The binding site on this HIT domain-containing protein from Ogataea poses a mixed chemical problem: acidic side chains lie among prolines, a histidine and hydrophobic residues. A binder must cover the nonpolar surfaces while finding partners for any polar groups it shields from water.

Target sequence: MSFRYVFAKYLKDPQSCPGLLFEDENVLIIEDMYPKSLVHYLIIPKENTSKTPQEAFKDEQFIAKIQKYVDKASEMVLSKWSASYETPISKQNIIVCCHSVPSLANLHIHVMTDDLCSNRLKNKKHYNSFATPFAIKWTEFPLAADDPRHSPEHCNLLLKGDLIHNGINYRSSFRRLRQELDRKRDTIVTNRKRRAAQDEESGRKKANTLTSPPH

Starting nanobody: QVQLVETGGGLVQAGGSLRLSCVASGGDEQEPTGGWFRQAPGKERDFVAGIIFDTGFTYYQDSVKGRFTISRDNAKNTVYLQMNSLKPEDTAVYYCKATIYPTLWVEMVVYVWGRGTLVTVSS

Computed backbone of the complex, before any changes:
Amino acid sequence: MSFRYVFAKYLKDPQSCPGLLFEDENVLIIEDMYPKSLVHYLIIPKENTSKTPQEAFKDEQFIAKIQKYVDKASEMVLSKWSASYETPISKQNIIVCCHSVPSLANLHIHVMTDDLCSNRLKNKKHYNSFATPFAIKWTEFPLAADDPRHSPEHCNLLLKGDLIHNGINYRSSFRRLRQELDRKRDTIVTNRKRRAAQDEESGRKKANTLTSPPH
Amino acid sequence: QVQLVETGGGLVQAGGSLRLSCVASGGDEQEPTGGWFRQAPGKERDFVAGIIFDTGFTYYQDSVKGRFTISRDNAKNTVYLQMNSLKPEDTAVYYCKATIYPTLWVEMVVYVWGRGTLVTVSS
Repeated sequence: MSFRYVFAKYLKDPQSCPGLLFEDENVLIIEDMYPKSLVHYLIIPKENTSKTPQEAFKDEQFIAKIQKYVDKASEMVLSKWSASYETPISKQNIIVCCHSVPSLANLHIHVMTDDLCSNRLKNKKHYNSFATPFAIKWTEFPLAADDPRHSPEHCNLLLKGDLIHNGINYRSSFRRLRQELDRKRDTIVTNRKRRAAQDEESGRKKANTLTSPPH
Repeated sequence: QVQLVETGGGLVQAGGSLRLSCVASGGDEQEPTGGWFRQAPGKERDFVAGIIFDTGFTYYQDSVKGRFTISRDNAKNTVYLQMNSLKPEDTAVYYCKATIYPTLWVEMVVYVWGRGTLVTVSS
């Protein structure tokens, strides 16, 4: 089974997921194994698993059903941050989104901090998949029928756009952008609490049993 | 803040033609699409035509296919609706709509509407 379908394995056997944080009859909540921000969780619904986000979240009853898990995962992200770092954040720093053209097959929702400064953010595509409208914010669902993000062609062009960060246009220079993201990460990590550093080290030891494809 | 202004409405006889214009101005946000909707008396606002600027893809409500053409002029930030072979049932207030991408990624995409322009098609 290709990495594109890795969540199908976790849906079938949740205890096989190395980063499992929560499970009930409706969802899994897991750590993203290749986080793009310092805290990055996923909600994986057990229903509508093969639908795109645009298809699944036309259904307002389903949005409402998932909303309580969005609230739960957001609190979990905030709690993890507060335990890990002294730099304060609030709920306004928690981003909830779906990729408009996901690289992994099963429906999933990103719940993450807005820093985008993780070591695992390694290229232009990773950055633009979150830092452009390619990431549909949770509160934007359901999309209007004429929203251009129903077009995969349009969405893929968003990934190729210039790298924009804090109003500065880095054009195509991921190297220059990575330097600024590294500066930001180092500032936050310098304020890291000792206990959280130990938890990070122990929790990652056997995190990946599969080869990781690019996102 | 992006603002949209429609022009080109008016009274025309059945079988005639009009060209509507929608000029976008203000703001520094990206505008990836243009679109036209219409609202006939006593009815809800209905989609008419749309264009996605970066791909050039156009799409139309079935009732206007072959008669209406949406296009844009990048140099003027203007979206046009060329309406040919007009019928009395095309009588409505026509609104242009834009999708606006924010400059800050944490913000939401929003939709912006013009004020509308009246098209009356007499028999």

Residues are numbered sequentially along each chain, not by an antibody scheme. All structures and binding outcomes here come from computation, not measurement.

## Design 1: positions 101 and 108

What follows from changing the binder's tyrosine 101 to arginine and methionine 108 to glutamine, both in CDR3?

Prediction: The calculation strongly disfavors the pair, so the starting design stays. Tyr101 lies against the target's Pro133, Pro148, His154 and Leu158 and hydrogen-bonds to His154, while Met108 touches target Thr139 and Glu140. The variant cannot be placed reliably. More polar side chains may cover these surfaces poorly, but neither replacement can be blamed alone.

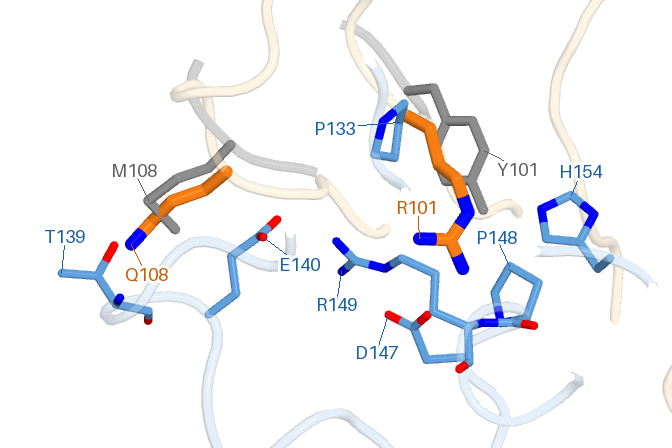
Tyrosine 101 to arginine and methionine 108 to glutamine, overlaid on the earlier pose, with old side chains gray, new ones orange and target residues, including Pro133, Glu140 and His154, blue. These views use one predicted model apiece and draw its polar contacts as dashes; the discussion ignores those that don't recur across predictions.

## Design 2: position 32

How does the binder respond to changing proline 32 to tyrosine in CDR1?

Prediction: Binding is computed to be much weaker, and proline stays. Pro32 rests against target Pro148, whereas the variant has no dependable binding geometry. Tyrosine may be too bulky, or the loop may need proline's rigidity.

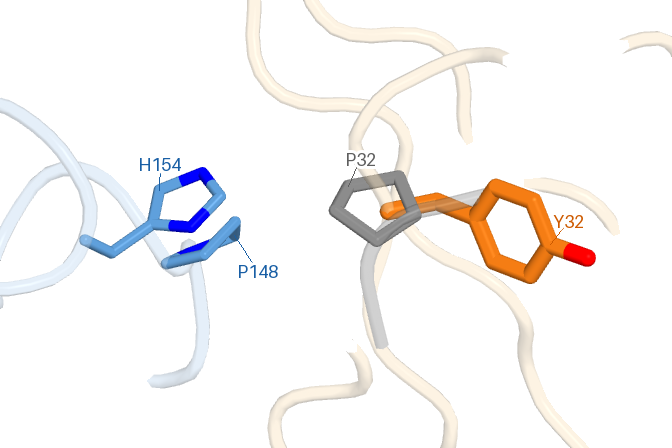
Proline 32 to tyrosine, overlaid near target Pro148 and His154.

## Design 3: position 99

What does changing threonine 99 to proline do in CDR3?

Prediction: This design comes out far behind and is dropped. Thr99 also contacts target Pro148, and with proline the binder's placement becomes uncertain. Proline removes a backbone NH and restricts rotation, which could distort the start of the loop.

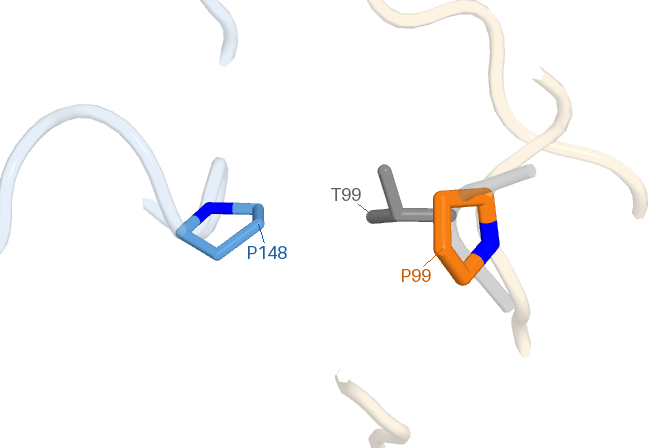
Threonine 99 to proline, overlaid beside target Pro148.

## Design 4: position 101

What happens on changing the binder's tyrosine 101 to glycine?

Prediction: The modelled interface deteriorates sharply, so tyrosine remains. Glycine has no side chain to cover the target's prolines or hydrogen-bond to its His154, and no convincing complex emerges. Added loop flexibility may compound the loss.

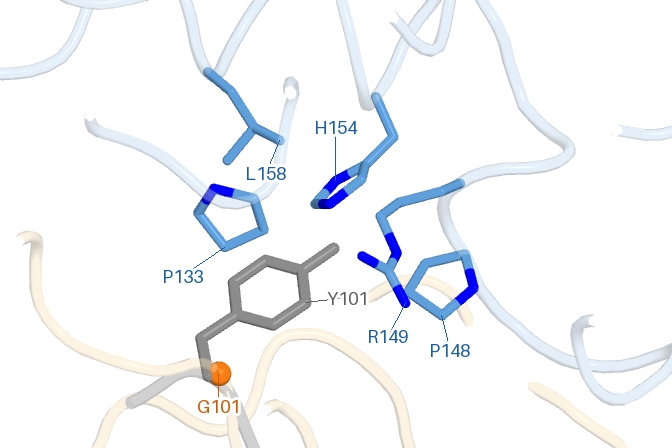
Tyrosine 101 to glycine, overlaid among target Pro133, Pro148 and His154.

## Design 5: position 101

How does tyrosine 101 to leucine fare?

Prediction: It gives a far poorer predicted binder than the start and is set aside. Leucine is hydrophobic, yet the variant finds no reliable seat on the target. This suggests that the position needs tyrosine's flat ring, its hydrogen bond to target His154, or both.

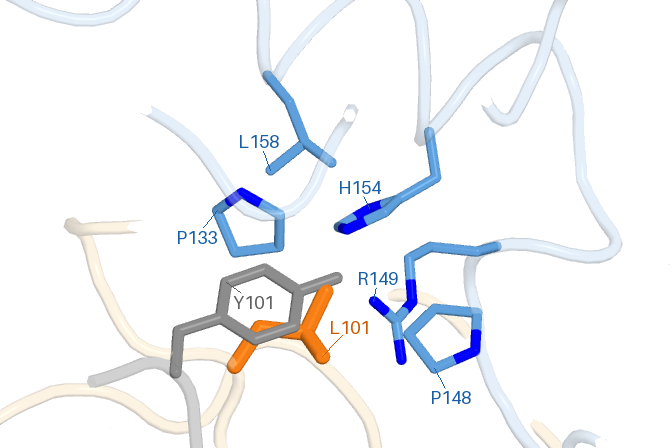
Tyrosine 101 to leucine, with target Pro133, Pro148, His154 and Leu158.

## Design 6: positions 97 and 105

What results from changing lysine 97 to histidine and tryptophan 105 to serine in CDR3?

Prediction: The pair is heavily disfavored by the calculation and is discarded. Lys97 forms a salt bridge with target Asp146, and Trp105 covers a patch that includes target Ile95, Leu116, Phe130 and Ala131. The variant sits differently, with His97 grazing target His154 and Ser105 making no lasting contact. Losing either the charge pairing or the hydrophobic cover could be responsible.

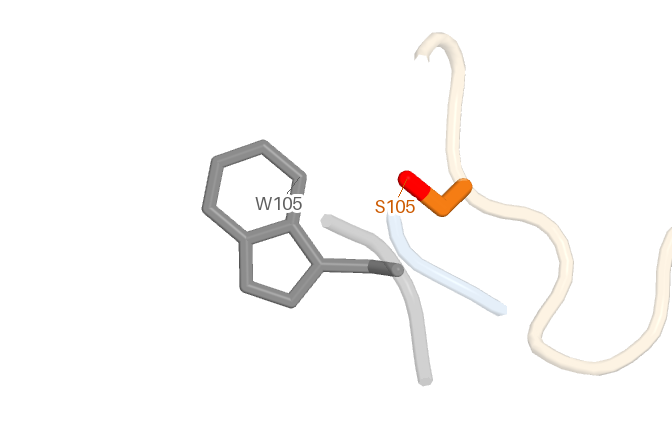
Tryptophan 105 to serine, with the old binder overlaid on the new pose.

## Design 7: position 105

What is the effect of changing the binder's tryptophan 105 to tyrosine?

Prediction: The modelled interface improves, making this the best design so far. Tyr105 keeps the contacts with target Ile95, Leu116 and Ala131, and its backbone still hydrogen-bonds to target Lys137. It gives up target Phe130, and binder Val106 leaves target Ile95. In exchange, Tyr105 gains a hydrogen bond to the backbone of target Asp114. A ring tipped with a hydroxyl plausibly suits this nonpolar patch with its polar edge.

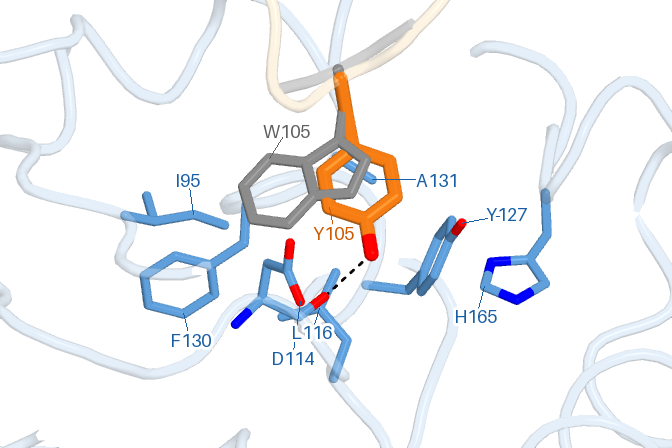
Tryptophan 105 to tyrosine, among target Ile95, Asp114, Leu116 and Ala131.

## Design 8: position 107

With Tyr105 in place, what does changing glutamate 107 to proline do in CDR3?

Prediction: Modelled binding is far weaker, and the replacement is dropped. Glu107 only brushes target Lys137, whereas Pro107 contacts target Thr132 and Pro133 and hydrogen-bonds through its backbone to Lys137. However, binder Tyr105 loses its own bond to Lys137 and its contact with target Ile95, and binder Ile52 leaves target Pro148. Proline seems to reshape the loop at the expense of more valuable interactions.

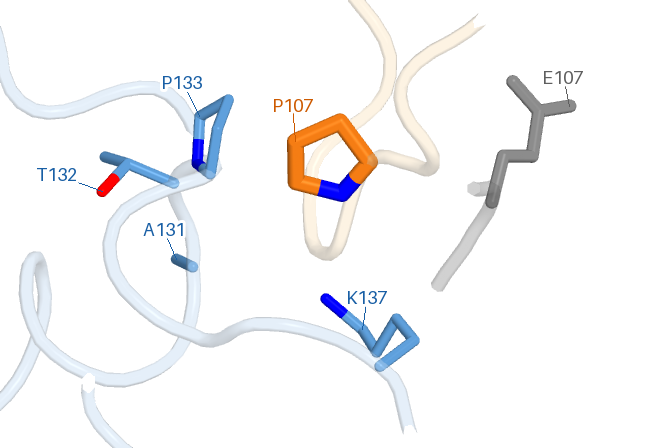
Glutamate 107 to proline, near target Thr132, Pro133 and Lys137.

## Design 9: position 33

How does threonine 33 to serine in CDR1 compare?

Prediction: Serine comes out ahead and is carried forward. Both residues touch target Pro148, so the contacts do not explain the gain. Removing a methyl group while keeping the hydroxyl might ease the fit.

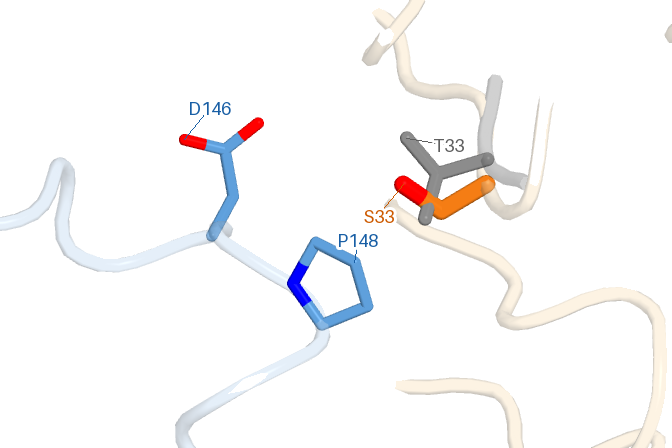
Threonine 33 to serine, beside target Asp146 and Pro148.

## Design 10: positions 52 and 111

What follows from changing isoleucine 52 to alanine in CDR2 and tyrosine 111 to glutamate in CDR3?

Prediction: This is a much poorer predicted binder, and neither replacement is kept. Ile52 contacts target Pro148 and His154, while Tyr111 hydrogen-bonds to the target's Asp147 and Ala144 backbone. The variant's placement is unresolved. Glutamate could repel Asp147, but its effect cannot be separated from alanine's.

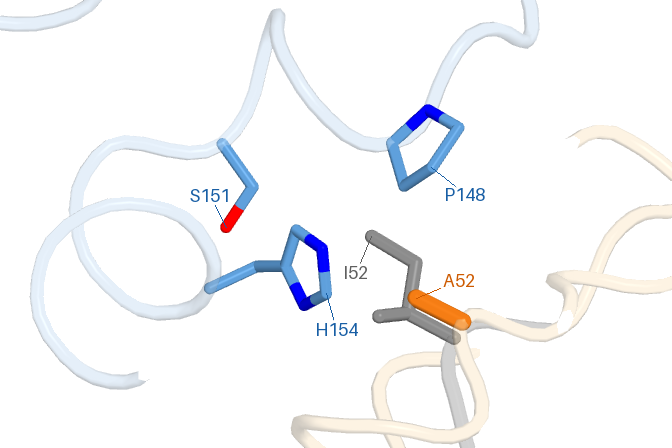
Isoleucine 52 to alanine, overlaid near target Pro148, Ser151 and His154.

## Design 11: position 52

What does isoleucine 52 to alanine do alone?

Prediction: It falls far behind the best design so far, so isoleucine stays. Ala52 hardly reaches target Pro148 and no longer meets target His154, and binder Pro32 also loses Pro148. Isoleucine's branched bulk probably fills this space and steadies the neighboring contacts.

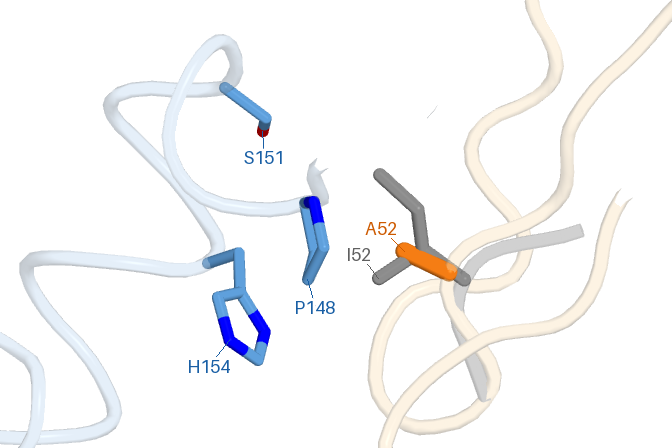
Isoleucine 52 to alanine, with target Pro148, Ser151 and His154.

## Design 12: position 32

How does the binder fare on changing proline 32 to phenylalanine?

Prediction: The calculation strongly disfavors it, and proline is retained. Where Pro32 meets target Pro148, phenylalanine yields no trustworthy arrangement. Both aromatic replacements fare alike, pointing to ring bulk or lost rigidity rather than tyrosine's hydroxyl.

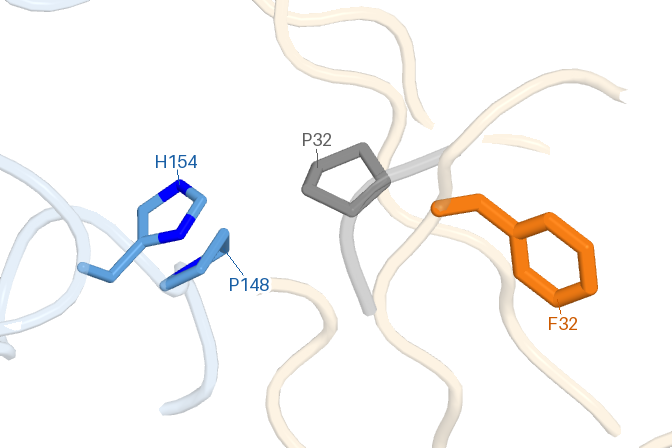
Proline 32 to phenylalanine, overlaid near target Pro148 and His154.

## Design 13: positions 52 and 101

What happens when the binder combines isoleucine 52 to serine with tyrosine 101 to leucine?

Prediction: The modelled interface deteriorates greatly, and both are discarded. The original side chains each contact target Pro148 and His154, and without them no clear binding mode appears. Leucine is already costly alone, so serine's share is unknown.

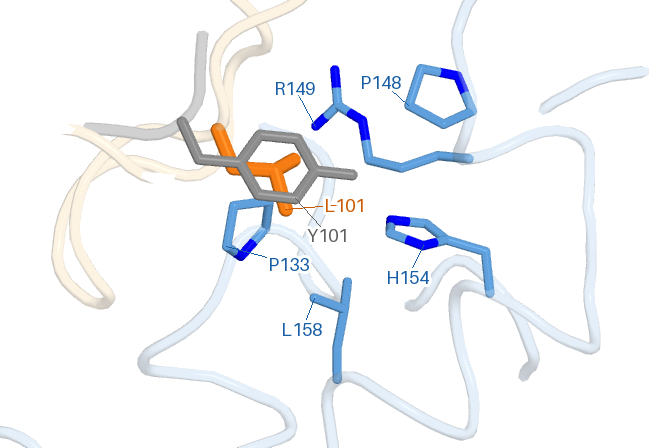
Tyrosine 101 to leucine, overlaid among target Pro133, Pro148 and His154.

## Design 14: positions 100 and 107

What results from changing isoleucine 100 to leucine and glutamate 107 to glutamine in CDR3?

Prediction: Computed binding is stronger, and both replacements join the best design so far. Neither residue at position 100 holds a contact with the target, and Gln107, like glutamate, only skims target Lys137. The contacts leave the gain unexplained. Removing a negative charge near an acidic site may help, but neither replacement is tested alone.

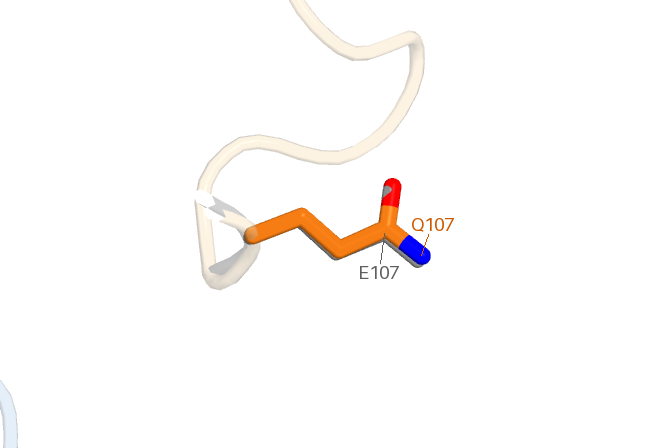
Glutamate 107 to glutamine in the binder.

## Design 15: positions 54 and 108

What is the effect of changing aspartate 54 to glutamate in CDR2 and methionine 108 to arginine in CDR3?

Prediction: The pair comes out far behind and is not adopted. Asp54 hydrogen-bonds to target His154 and touches target Leu157, while Met108 lies against target Thr139 and Glu140. The variant has no well-defined position on the target. Glutamate's extra length could spoil the hydrogen bond, or arginine could fit poorly despite the nearby acid.

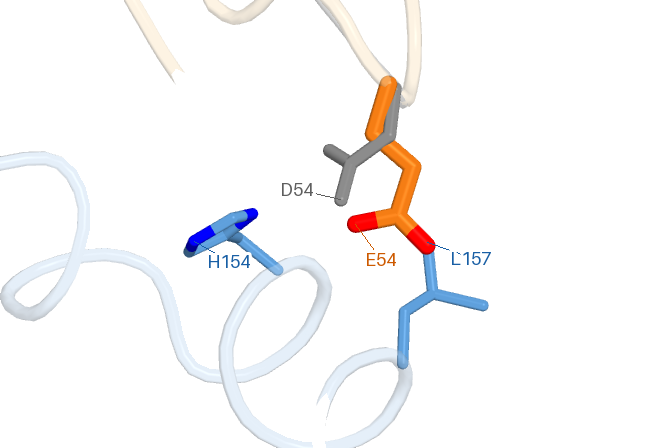
Aspartate 54 to glutamate, overlaid beside target His154 and Leu157.

## What the target wants

Design 14 is the best overall, a far better predicted binder than the start, with a confidently modelled interface. It carries threonine 33 to serine, isoleucine 100 to leucine, tryptophan 105 to tyrosine and glutamate 107 to glutamine.

Final sequence: QVQLVETGGGLVQAGGSLRLSCVASGGDEQEPSGGWFRQAPGKERDFVAGIIFDTGFTYYQDSVKGRFTISRDNAKNTVYLQMNSLKPEDTAVYYCKATLYPTLYVQMVVYVWGRGTLVTVSS

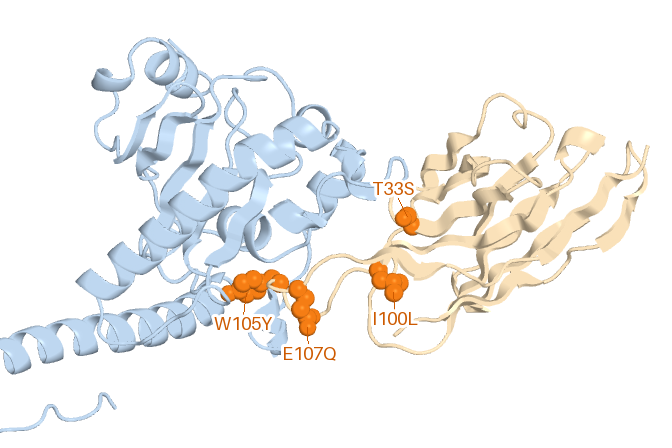
The final complex, with the target pale blue, the binder pale orange and side chains that differ from the start as orange spheres.

The predictions favor a close fit around target Pro148 and His154. The binder supplies it with a rigid proline at 32, small hydroxyl-bearing residues at 33 and 99, a branched hydrophobic side chain at 52 and tyrosine at 101. At binder position 105 they favor tyrosine, which covers the target's Ile95 and Leu116 while bonding to its Asp114 backbone.

The modelled interface also pairs binder Lys97 with target Asp146, binder Tyr111 with target Asp147, binder Asp54 with target His154, and binder Met108 and Val109 with target Glu140, although no design isolates their contributions.

The predictions disfavor aromatic rings at binder position 32, shrinking Ile52, replacing Tyr101 with glycine or leucine, and introducing proline at 99 or 107, even where proline makes new contacts of its own.